# Designing an antibody against a Vibrio Hpt domain

The target is an Hpt domain-containing protein from Vibrio, and the sequence used may cover just one domain of it. The binding site is almost entirely helical and mixes charged, polar and hydrophobic side chains.

Target sequence: PADMQHHMATVYLETMTEDLEALKAHLHEPKHLLQTVHKIKGGLAQIGLERIHQSALLTEQLGRSDSPLYQTALERLITDLELSVNDVHHWVTQHT

The starting binder is an antibody Fv: VH: EVQLVESGGGLIQPGGSLRLSCAASGLTVSNYSMHWVRQAPGKGLEWVSVLTRRGNTKYADSVKGRFTISRNNSKNTLYLQMNSLRAEDTAIYYCARRDATYLDSWGQGTLVTVSS VL: DIQMTQSPSSVSASVGDRVTITCRASQGIKDWLAWYQQKPGKAPQLLIYAASHLHSGVPPRFSGSGSGTDFTLTITSLQPEDFASYYCQQTYLISLLTFGGGTKVEIK

Computed backbone of the complex, before any changes:
Amino acid sequence: PADMQHHMATVYLETMTEDLEALKAHLHEPKHLLQTVHKIKGGLAQIGLERIHQSALLTEQLGRSDSPLYQTALERLITDLELSVNDVHHWVTQHT
Amino acid sequence: EVQLVESGGGLIQPGGSLRLSCAASGLTVSNYSMHWVRQAPGKGLEWVSVLTRRGNTKYADSVKGRFTISRNNSKNTLYLQMNSLRAEDTAIYYCARRDATYLDSWGQGTLVTVSS
Amino acid sequence: DIQMTQSPSSVSASVGDRVTITCRASQGIKDWLAWYQQKPGKAPQLLIYAASHLHSGVPPRFSGSGSGTDFTLTITSLQPEDFASYYCQQTYLISLLTFGGGTKVEIK
């Protein structure tokens, strides 16, 4: 289980870092980010980060409905993702 | 055991083209972000390109538009197509695997010399 | 882009010396920094990851410290095999890796 958990954490770090870069780079054009949010949502479900997964679900819904809350939800999602990536990074370094 | 073996380097005239290969064993190339990093004679390391796990590509400004990174999953091989080569492209080219947040596996490098 | 400024560019030192190499990021990168060692004619090898964690097989005379923008690699008792070039690298951005300019540690 440690080898599988380490692998899953490594994959999360690699893919989520890429997705975060995309979100931050295009935050001024949030409609272009719906596909990225969709991919993020899928990755969060796979690793079991349920609270952040629900945040990504809501963000996606707000973006698809062209809600004025979409920008705020994206910013909150970015913050949550940054914290999770940092936590997983520290976990990986402790479980070398 | 992870191994990365670069090939395809050589001597080429300016304006020419080369394709570098990085054959991998002990890892599946498509499961990782794979990088090319180069080092001109007597100089430091310069990042060139990445092909991410998701299939996205990025390039250093110095090679953008001239170099293309790709992979063949059935051959478990990473490539760097290098077009419109210039003297400043002369370097040893390394392929490297990103695991977690760092480049943990490097090949031995292949030398590209662009003679003017 | 995150620029990495590494200093000094070279150090002349004797066996047994303490050597300190610094690396500065142009913006905060938390502890997402790696150090690589490159011996002449060889590929780089990972030395330190996450700013302060020694890679497997790295002797304890090597240490790394720092977070945010300022990072330090220290060799507390230089050995003959430590004469090499050292590079820092930010690992904060996957799609725009940048290396410091390198520090060559030479025998005095």

Residues are numbered sequentially along each chain, not by an antibody convention. All structures and binding effects here are computed, not measured. Each mutant is made from, and compared with, the best design so far, called the current lead.

## Mutant 1

Q: Heavy-chain Thr52, in CDR-H2, hydrogen-bonds to and rests against target Glu18, while heavy-chain Arg98, in CDR-H3, grazes target Glu14 and Thr17. What follows from changing threonine 52 to lysine and arginine 98 to histidine?

A: Predicted binding is weaker, and no reliable pose emerges. Lysine may be too long to reproduce threonine's close fit, though either replacement could be responsible.

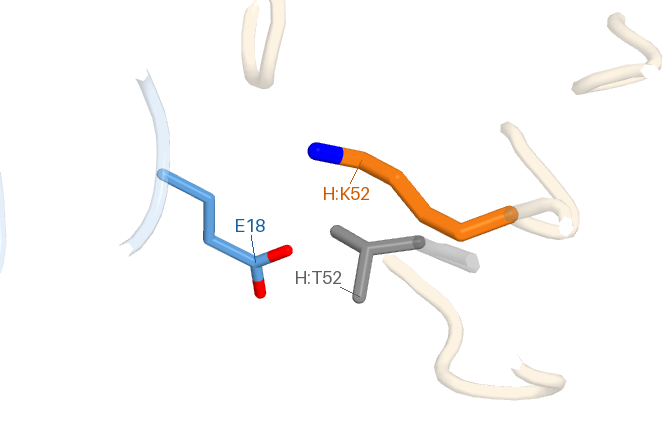
Heavy-chain threonine 52 to lysine near target Glu18, with the old side chain gray, the new one orange and target residues blue. Throughout, dashed lines are the polar contacts of just the one model drawn; a bond that most other predictions lack is treated as absent in the text.

## Mutant 2

Q: Heavy-chain Tyr102, in CDR-H3, has no steady contact with the target. Does changing tyrosine 102 to arginine matter?

A: It is predicted to boost binding, and this mutant becomes the current lead. Arg102 only brushes target Thr96. Elsewhere, heavy-chain Thr101 and light-chain Trp32 settle against target Leu13, and Trp32 hydrogen-bonds to target Asn86. Heavy-chain Asn56 and light-chain Ala50 stop packing against target Glu18 and Thr93, respectively. The benefit may come indirectly, from a shift in how the loops sit.

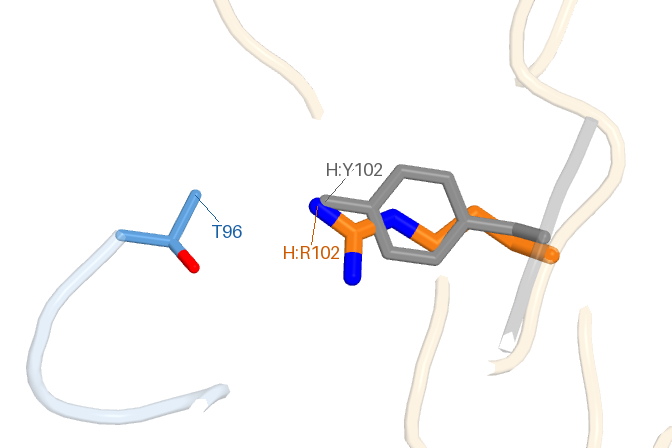
Heavy-chain tyrosine 102 to arginine, with target Thr96.

## Mutant 3

Q: Heavy-chain Arg53, in CDR-H2, lies against target Val11 and Thr15 and forms a salt bridge with Glu14, which heavy-chain Arg98 also grazes. How does the binder fare with arginine 53 to tryptophan and arginine 98 to lysine?

A: Predicted binding is much weaker, with no dependable pose. Tryptophan cannot form the salt bridge, a plausible cause, but the lysine's effect is not separated from it.

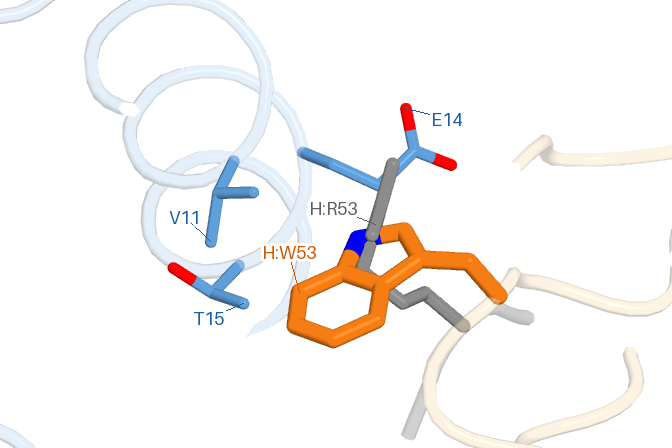
Heavy-chain arginine 53 to tryptophan, with target Val11, Glu14 and Thr15.

## Mutant 4

Q: Heavy-chain Arg102 skims target Thr96, and light-chain Asp31, in CDR-L1, hydrogen-bonds to target His89 and His90. What about arginine 102 to aspartate with aspartate 31 to serine?

A: The pair is expected to hurt binding badly, and the binder's placement becomes uncertain. Serine may fall short of the histidines, or reversing the charge at 102 may undo the earlier gain.

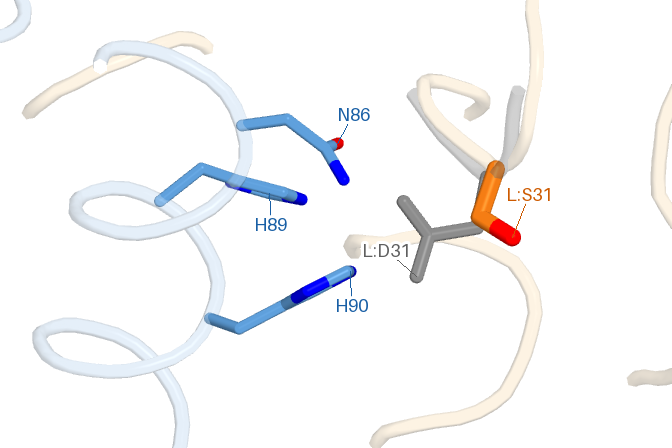
Light-chain aspartate 31 to serine, overlaid on the earlier design's pose, with target Asn86, His89 and His90.

## Mutant 5

Q: Light-chain Trp32, in CDR-L1, covers target Leu13, Val85 and His89 and hydrogen-bonds to Asn86. Light-chain Tyr49, in the framework, lightly meets target Thr93 and Thr96. What do tryptophan 32 to threonine and tyrosine 49 to histidine do?

A: They are predicted to diminish binding sharply, leaving no trustworthy pose. Little threonine probably cannot cover the patch that the broad indole ring does, although the histidine may contribute too.

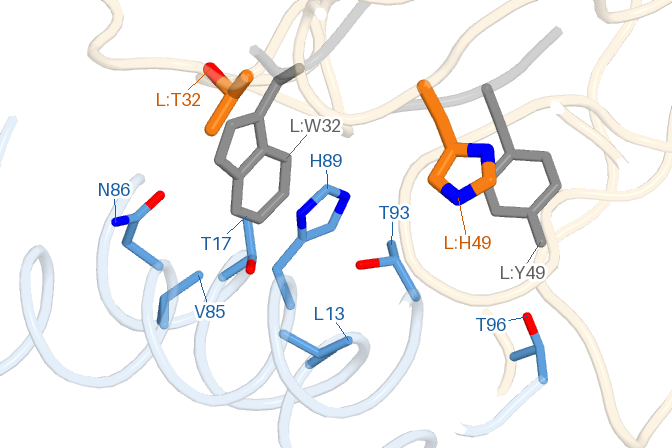
Light-chain tryptophan 32 to threonine and tyrosine 49 to histidine, with target residues including Leu13, Val85, His89 and Thr93.

## Mutant 6

Q: In CDR-L3, light-chain Tyr92 grazes target Thr17, Lys24 and Glu82, while light-chain Leu97 makes no lasting contact. What is the effect of tyrosine 92 to arginine and leucine 97 to proline?

A: Predicted binding is stronger, and both replacements join the current lead. Arg92 forms a salt bridge with target Glu82, despite lying near the like charge of Lys24, and light-chain Ile94 gains packing against target Thr17. Pro97 has no steady target contact but might stiffen the loop. Either could account for the gain.

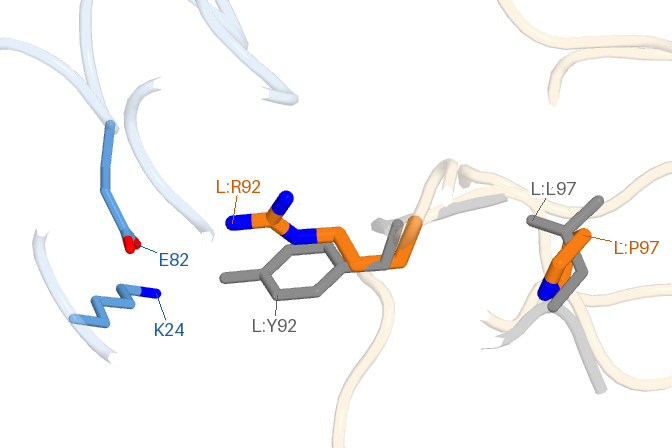
Light-chain tyrosine 92 to arginine and leucine 97 to proline, with target Lys24 and Glu82.

## Mutant 7

Q: Heavy-chain Ser33, in CDR-H1, has no consistent target contact, and light-chain His53, in CDR-L2, leans on target Thr93. What happens with serine 33 to tyrosine and histidine 53 to tyrosine?

A: Predicted binding is far weaker, and no convincing pose appears. Both side chains grow, so crowding at either position is possible.

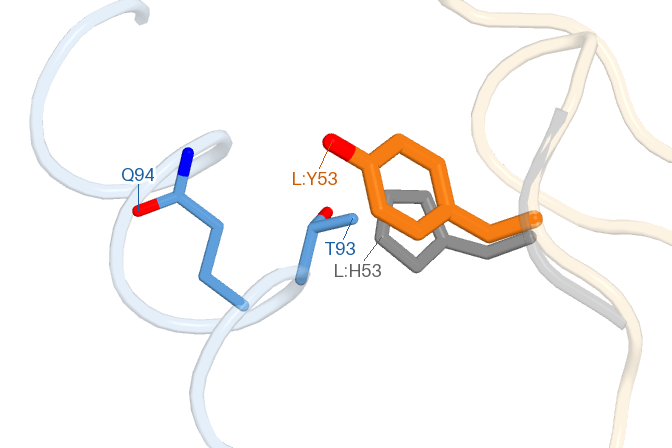
Light-chain histidine 53 to tyrosine, with target Thr93 and Gln94.

## Mutant 8

Q: Heavy-chain Arg53 pairs with target Glu14. Its neighbour Arg54 pairs with target Asp19 and lies along Thr15 and Glu18. How do arginine 53 to asparagine and arginine 54 to tyrosine affect binding?

A: Together they are expected to hurt it severely, and the pose is unresolved. Stripping positive charge from a loop that faces an acidic stretch is the likely reason.

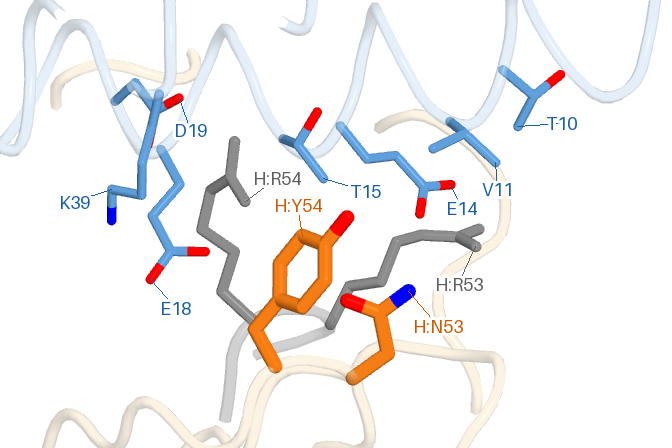
Heavy-chain arginine 53 to asparagine and arginine 54 to tyrosine, overlaid on the earlier design's pose, with target residues including Glu14, Glu18 and Asp19.

## Mutant 9

Q: Heavy-chain Thr101 sits against target His89, and light-chain Ser95, in CDR-L3, hydrogen-bonds to target Glu21. What comes of threonine 101 to serine and serine 95 to arginine?

A: Predicted binding is weaker. Yet Ser101 hydrogen-bonds to target His89 and, through backbone, Glu14. Arg95 forms salt bridges with target Glu18 and Glu21, and light-chain Tyr49 gains packing on target Thr93. These contacts do not explain the decline, though losing threonine's packing or confining a long, charged side chain could be costly.

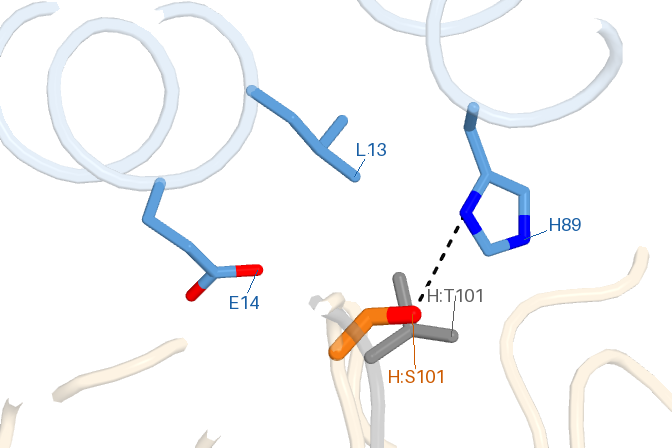
Heavy-chain threonine 101 to serine, with target Leu13, Glu14 and His89.

## Mutant 10

Q: Light-chain Leu93, in CDR-L3, rests on target Glu21. What does leucine 93 to arginine do?

A: It is predicted to diminish binding. Arg93 still lies against Glu21 but makes no salt bridge. Heavy-chain Arg54 trades packing on target Glu18 for a salt bridge, while light-chain Ile94 loses its packing there and heavy-chain Thr101 loses its packing on target His89. The interface appears to loosen.

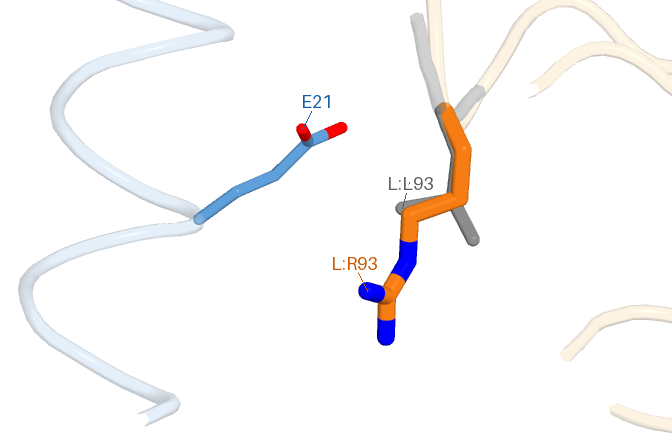
Light-chain leucine 93 to arginine, with target Glu21.

## Mutant 11

Q: Heavy-chain Ser33 has no steady partner on the target. How does serine 33 to tyrosine fare alone?

A: Predicted binding is much weaker. Tyr33 presses against target Glu14 and Glu18, hydrogen-bonding to the backbone of the former and to the latter. However, heavy-chain Thr52 loses its hydrogen bond to Glu18, and Arg54 its packing there. The ring seems to disrupt CDR-H2's existing grip, and this replacement could by itself account for mutant 7's decline.

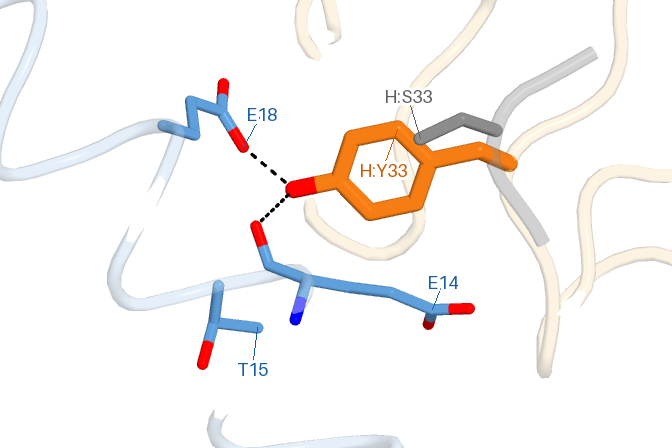
Heavy-chain serine 33 to tyrosine, with target Glu14, Thr15 and Glu18.

## Mutant 12

Q: Light-chain Arg92 bridges to target Glu82, near Lys24. Light-chain Ile94 nestles against target Thr17 and Glu18, with a backbone hydrogen bond to Glu21. What results from arginine 92 to serine and isoleucine 94 to leucine?

A: A large drop in binding is predicted, without a credible pose. Serine gives up the salt bridge and leucine branches differently from isoleucine, so either may unsettle the loop.

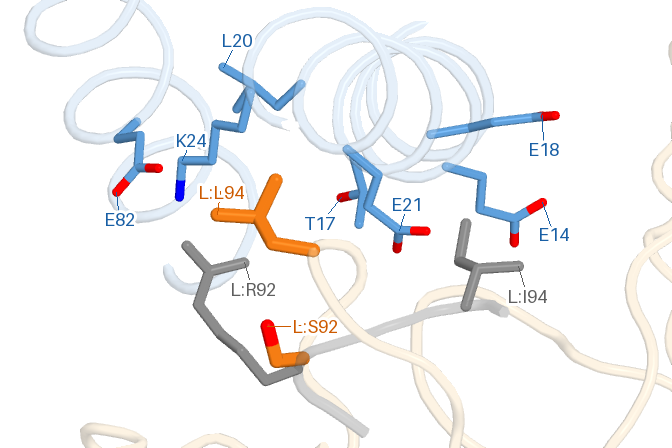
Light-chain arginine 92 to serine and isoleucine 94 to leucine, overlaid on the earlier design's pose, with target residues including Thr17, Glu18, Glu21 and Glu82.

## Mutant 13

Q: Heavy-chain Arg53 engages target Val11, Glu14 and Thr15, while light-chain Tyr49 skims target Thr93 and Thr96. What about arginine 53 to serine with tyrosine 49 to threonine?

A: This combination is expected to hurt binding. Ser53 only grazes Val11 and Glu14, and Thr49 only Thr93. Heavy-chain Thr52 shifts from target Glu18 to Glu14, and Arg54 stops packing on Glu18. New links, from heavy-chain Ser33 to Glu14 and heavy-chain Lys58 to Glu18, apparently fail to compensate. Every mutant lacking Arg53 fares worse, though each also carries another replacement.

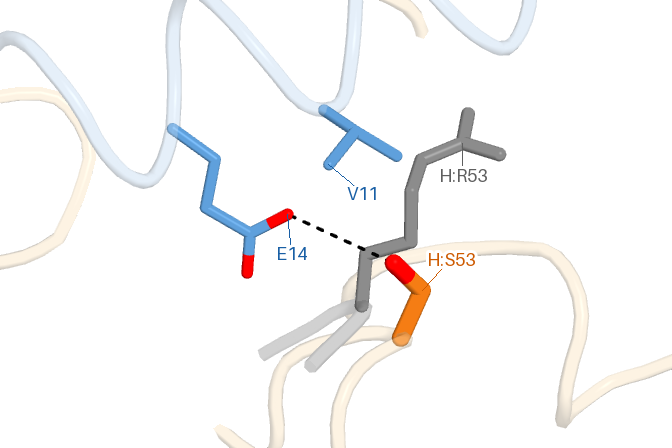
Heavy-chain arginine 53 to serine, with the old binder overlaid on the new pose beside target Val11 and Glu14.

## Mutant 14

Q: Light-chain Trp32 spans target Leu13, Val85 and His89. What happens with tryptophan 32 to phenylalanine?

A: Predicted binding is far weaker, and no firm pose is found. An aromatic ring alone seems insufficient. Tryptophan's larger surface, and perhaps its hydrogen-bond donor, appear to matter, which also fits mutant 5.

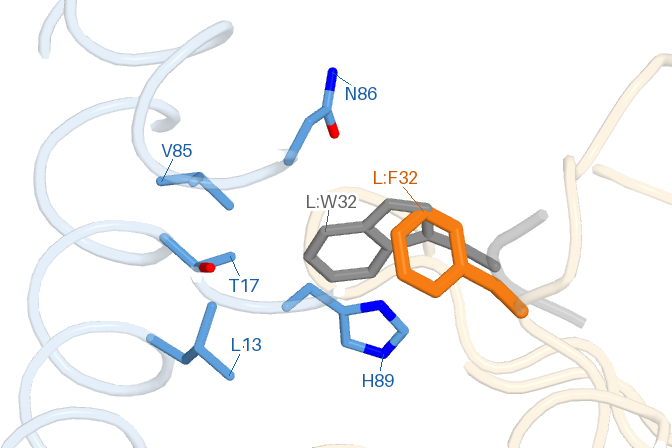
Light-chain tryptophan 32 to phenylalanine, with target residues including Leu13, Val85 and His89.

## Mutant 15

Q: Heavy-chain Asp99, in CDR-H3, sits near the like charge of target Glu14, and light-chain Tyr49 brushes target Thr93 and Thr96. What do aspartate 99 to glutamate and tyrosine 49 to tryptophan do?

A: They are predicted to boost binding, and both are kept. Trp49 packs against target Val92, Thr93 and Thr96, while Glu99 just grazes target Thr10 and Glu14. Heavy-chain Thr101 and light-chain Trp32 gain hydrogen bonds to target His89, and light-chain His53 gains one to the backbone of Thr96. Broader packing and eased repulsion are both plausible causes.

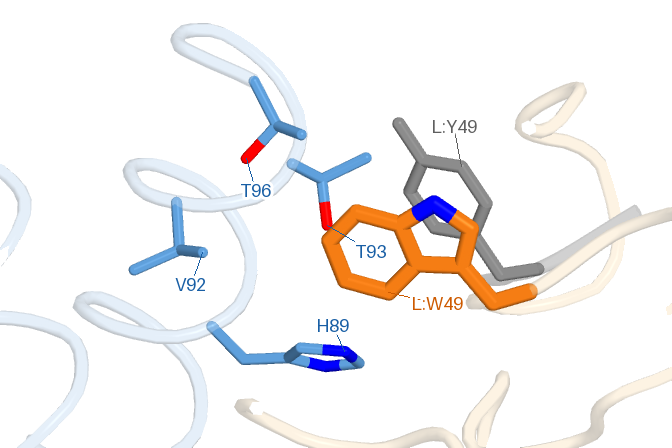
Light-chain tyrosine 49 to tryptophan, with target His89, Val92, Thr93 and Thr96.

## What this target wants

Mutant 15 is the best design overall: VH: EVQLVESGGGLIQPGGSLRLSCAASGLTVSNYSMHWVRQAPGKGLEWVSVLTRRGNTKYADSVKGRFTISRNNSKNTLYLQMNSLRAEDTAIYYCARREATRLDSWGQGTLVTVSS VL: DIQMTQSPSSVSASVGDRVTITCRASQGIKDWLAWYQQKPGKAPQLLIWAASHLHSGVPPRFSGSGSGTDFTLTITSLQPEDFASYYCQQTRLISLPTFGGGTKVEIK

It carries heavy-chain Glu99 and Arg102 and light-chain Trp49, Arg92 and Pro97. Its predicted binding is much stronger than the starting design's, with moderate confidence in the modelled interface.

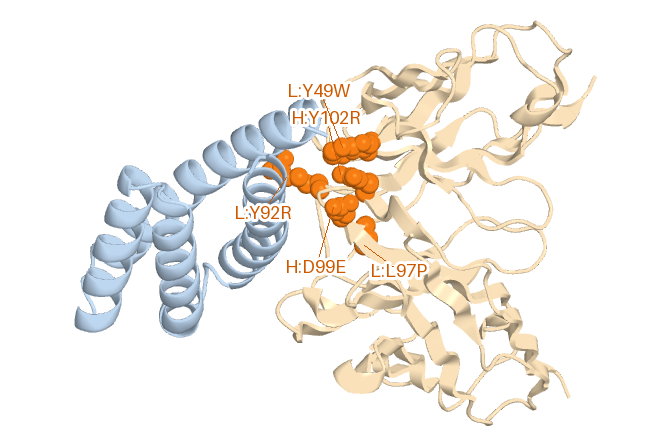
The final complex, with the target pale blue, the binder pale orange and side chains that differ from the start as orange spheres.

Along the target's acidic stretch, the predictions favor heavy-chain arginines at 53 and 54, facing Glu14 and Asp19, with compact polar Thr52 and Asn56 hydrogen-bonding to Glu18. Light-chain Leu93, Ile94 and Ser95 supply packing and hydrogen bonds around target Thr17, Glu18 and Glu21.

Over target Leu13, Val85 and His89, they favor light-chain Trp32, supported by heavy-chain Thr101. Arginine at heavy-chain 102 is also preferred, apparently indirectly. Light-chain Trp49, covering target Val92 to Thr96, and Arg92 are favored only as members of pairs, and Arg92's salt bridge is not evident in the final model.

The predictions argue against shrinking light-chain Trp32, removing the CDR-H2 arginines or putting a bulky ring at heavy-chain 33. Nor does a nearby glutamate guarantee that arginine will help: mutants with it at light-chain 93 or 95 have weaker predicted binding. New contacts seem most useful when they leave the existing ones in place.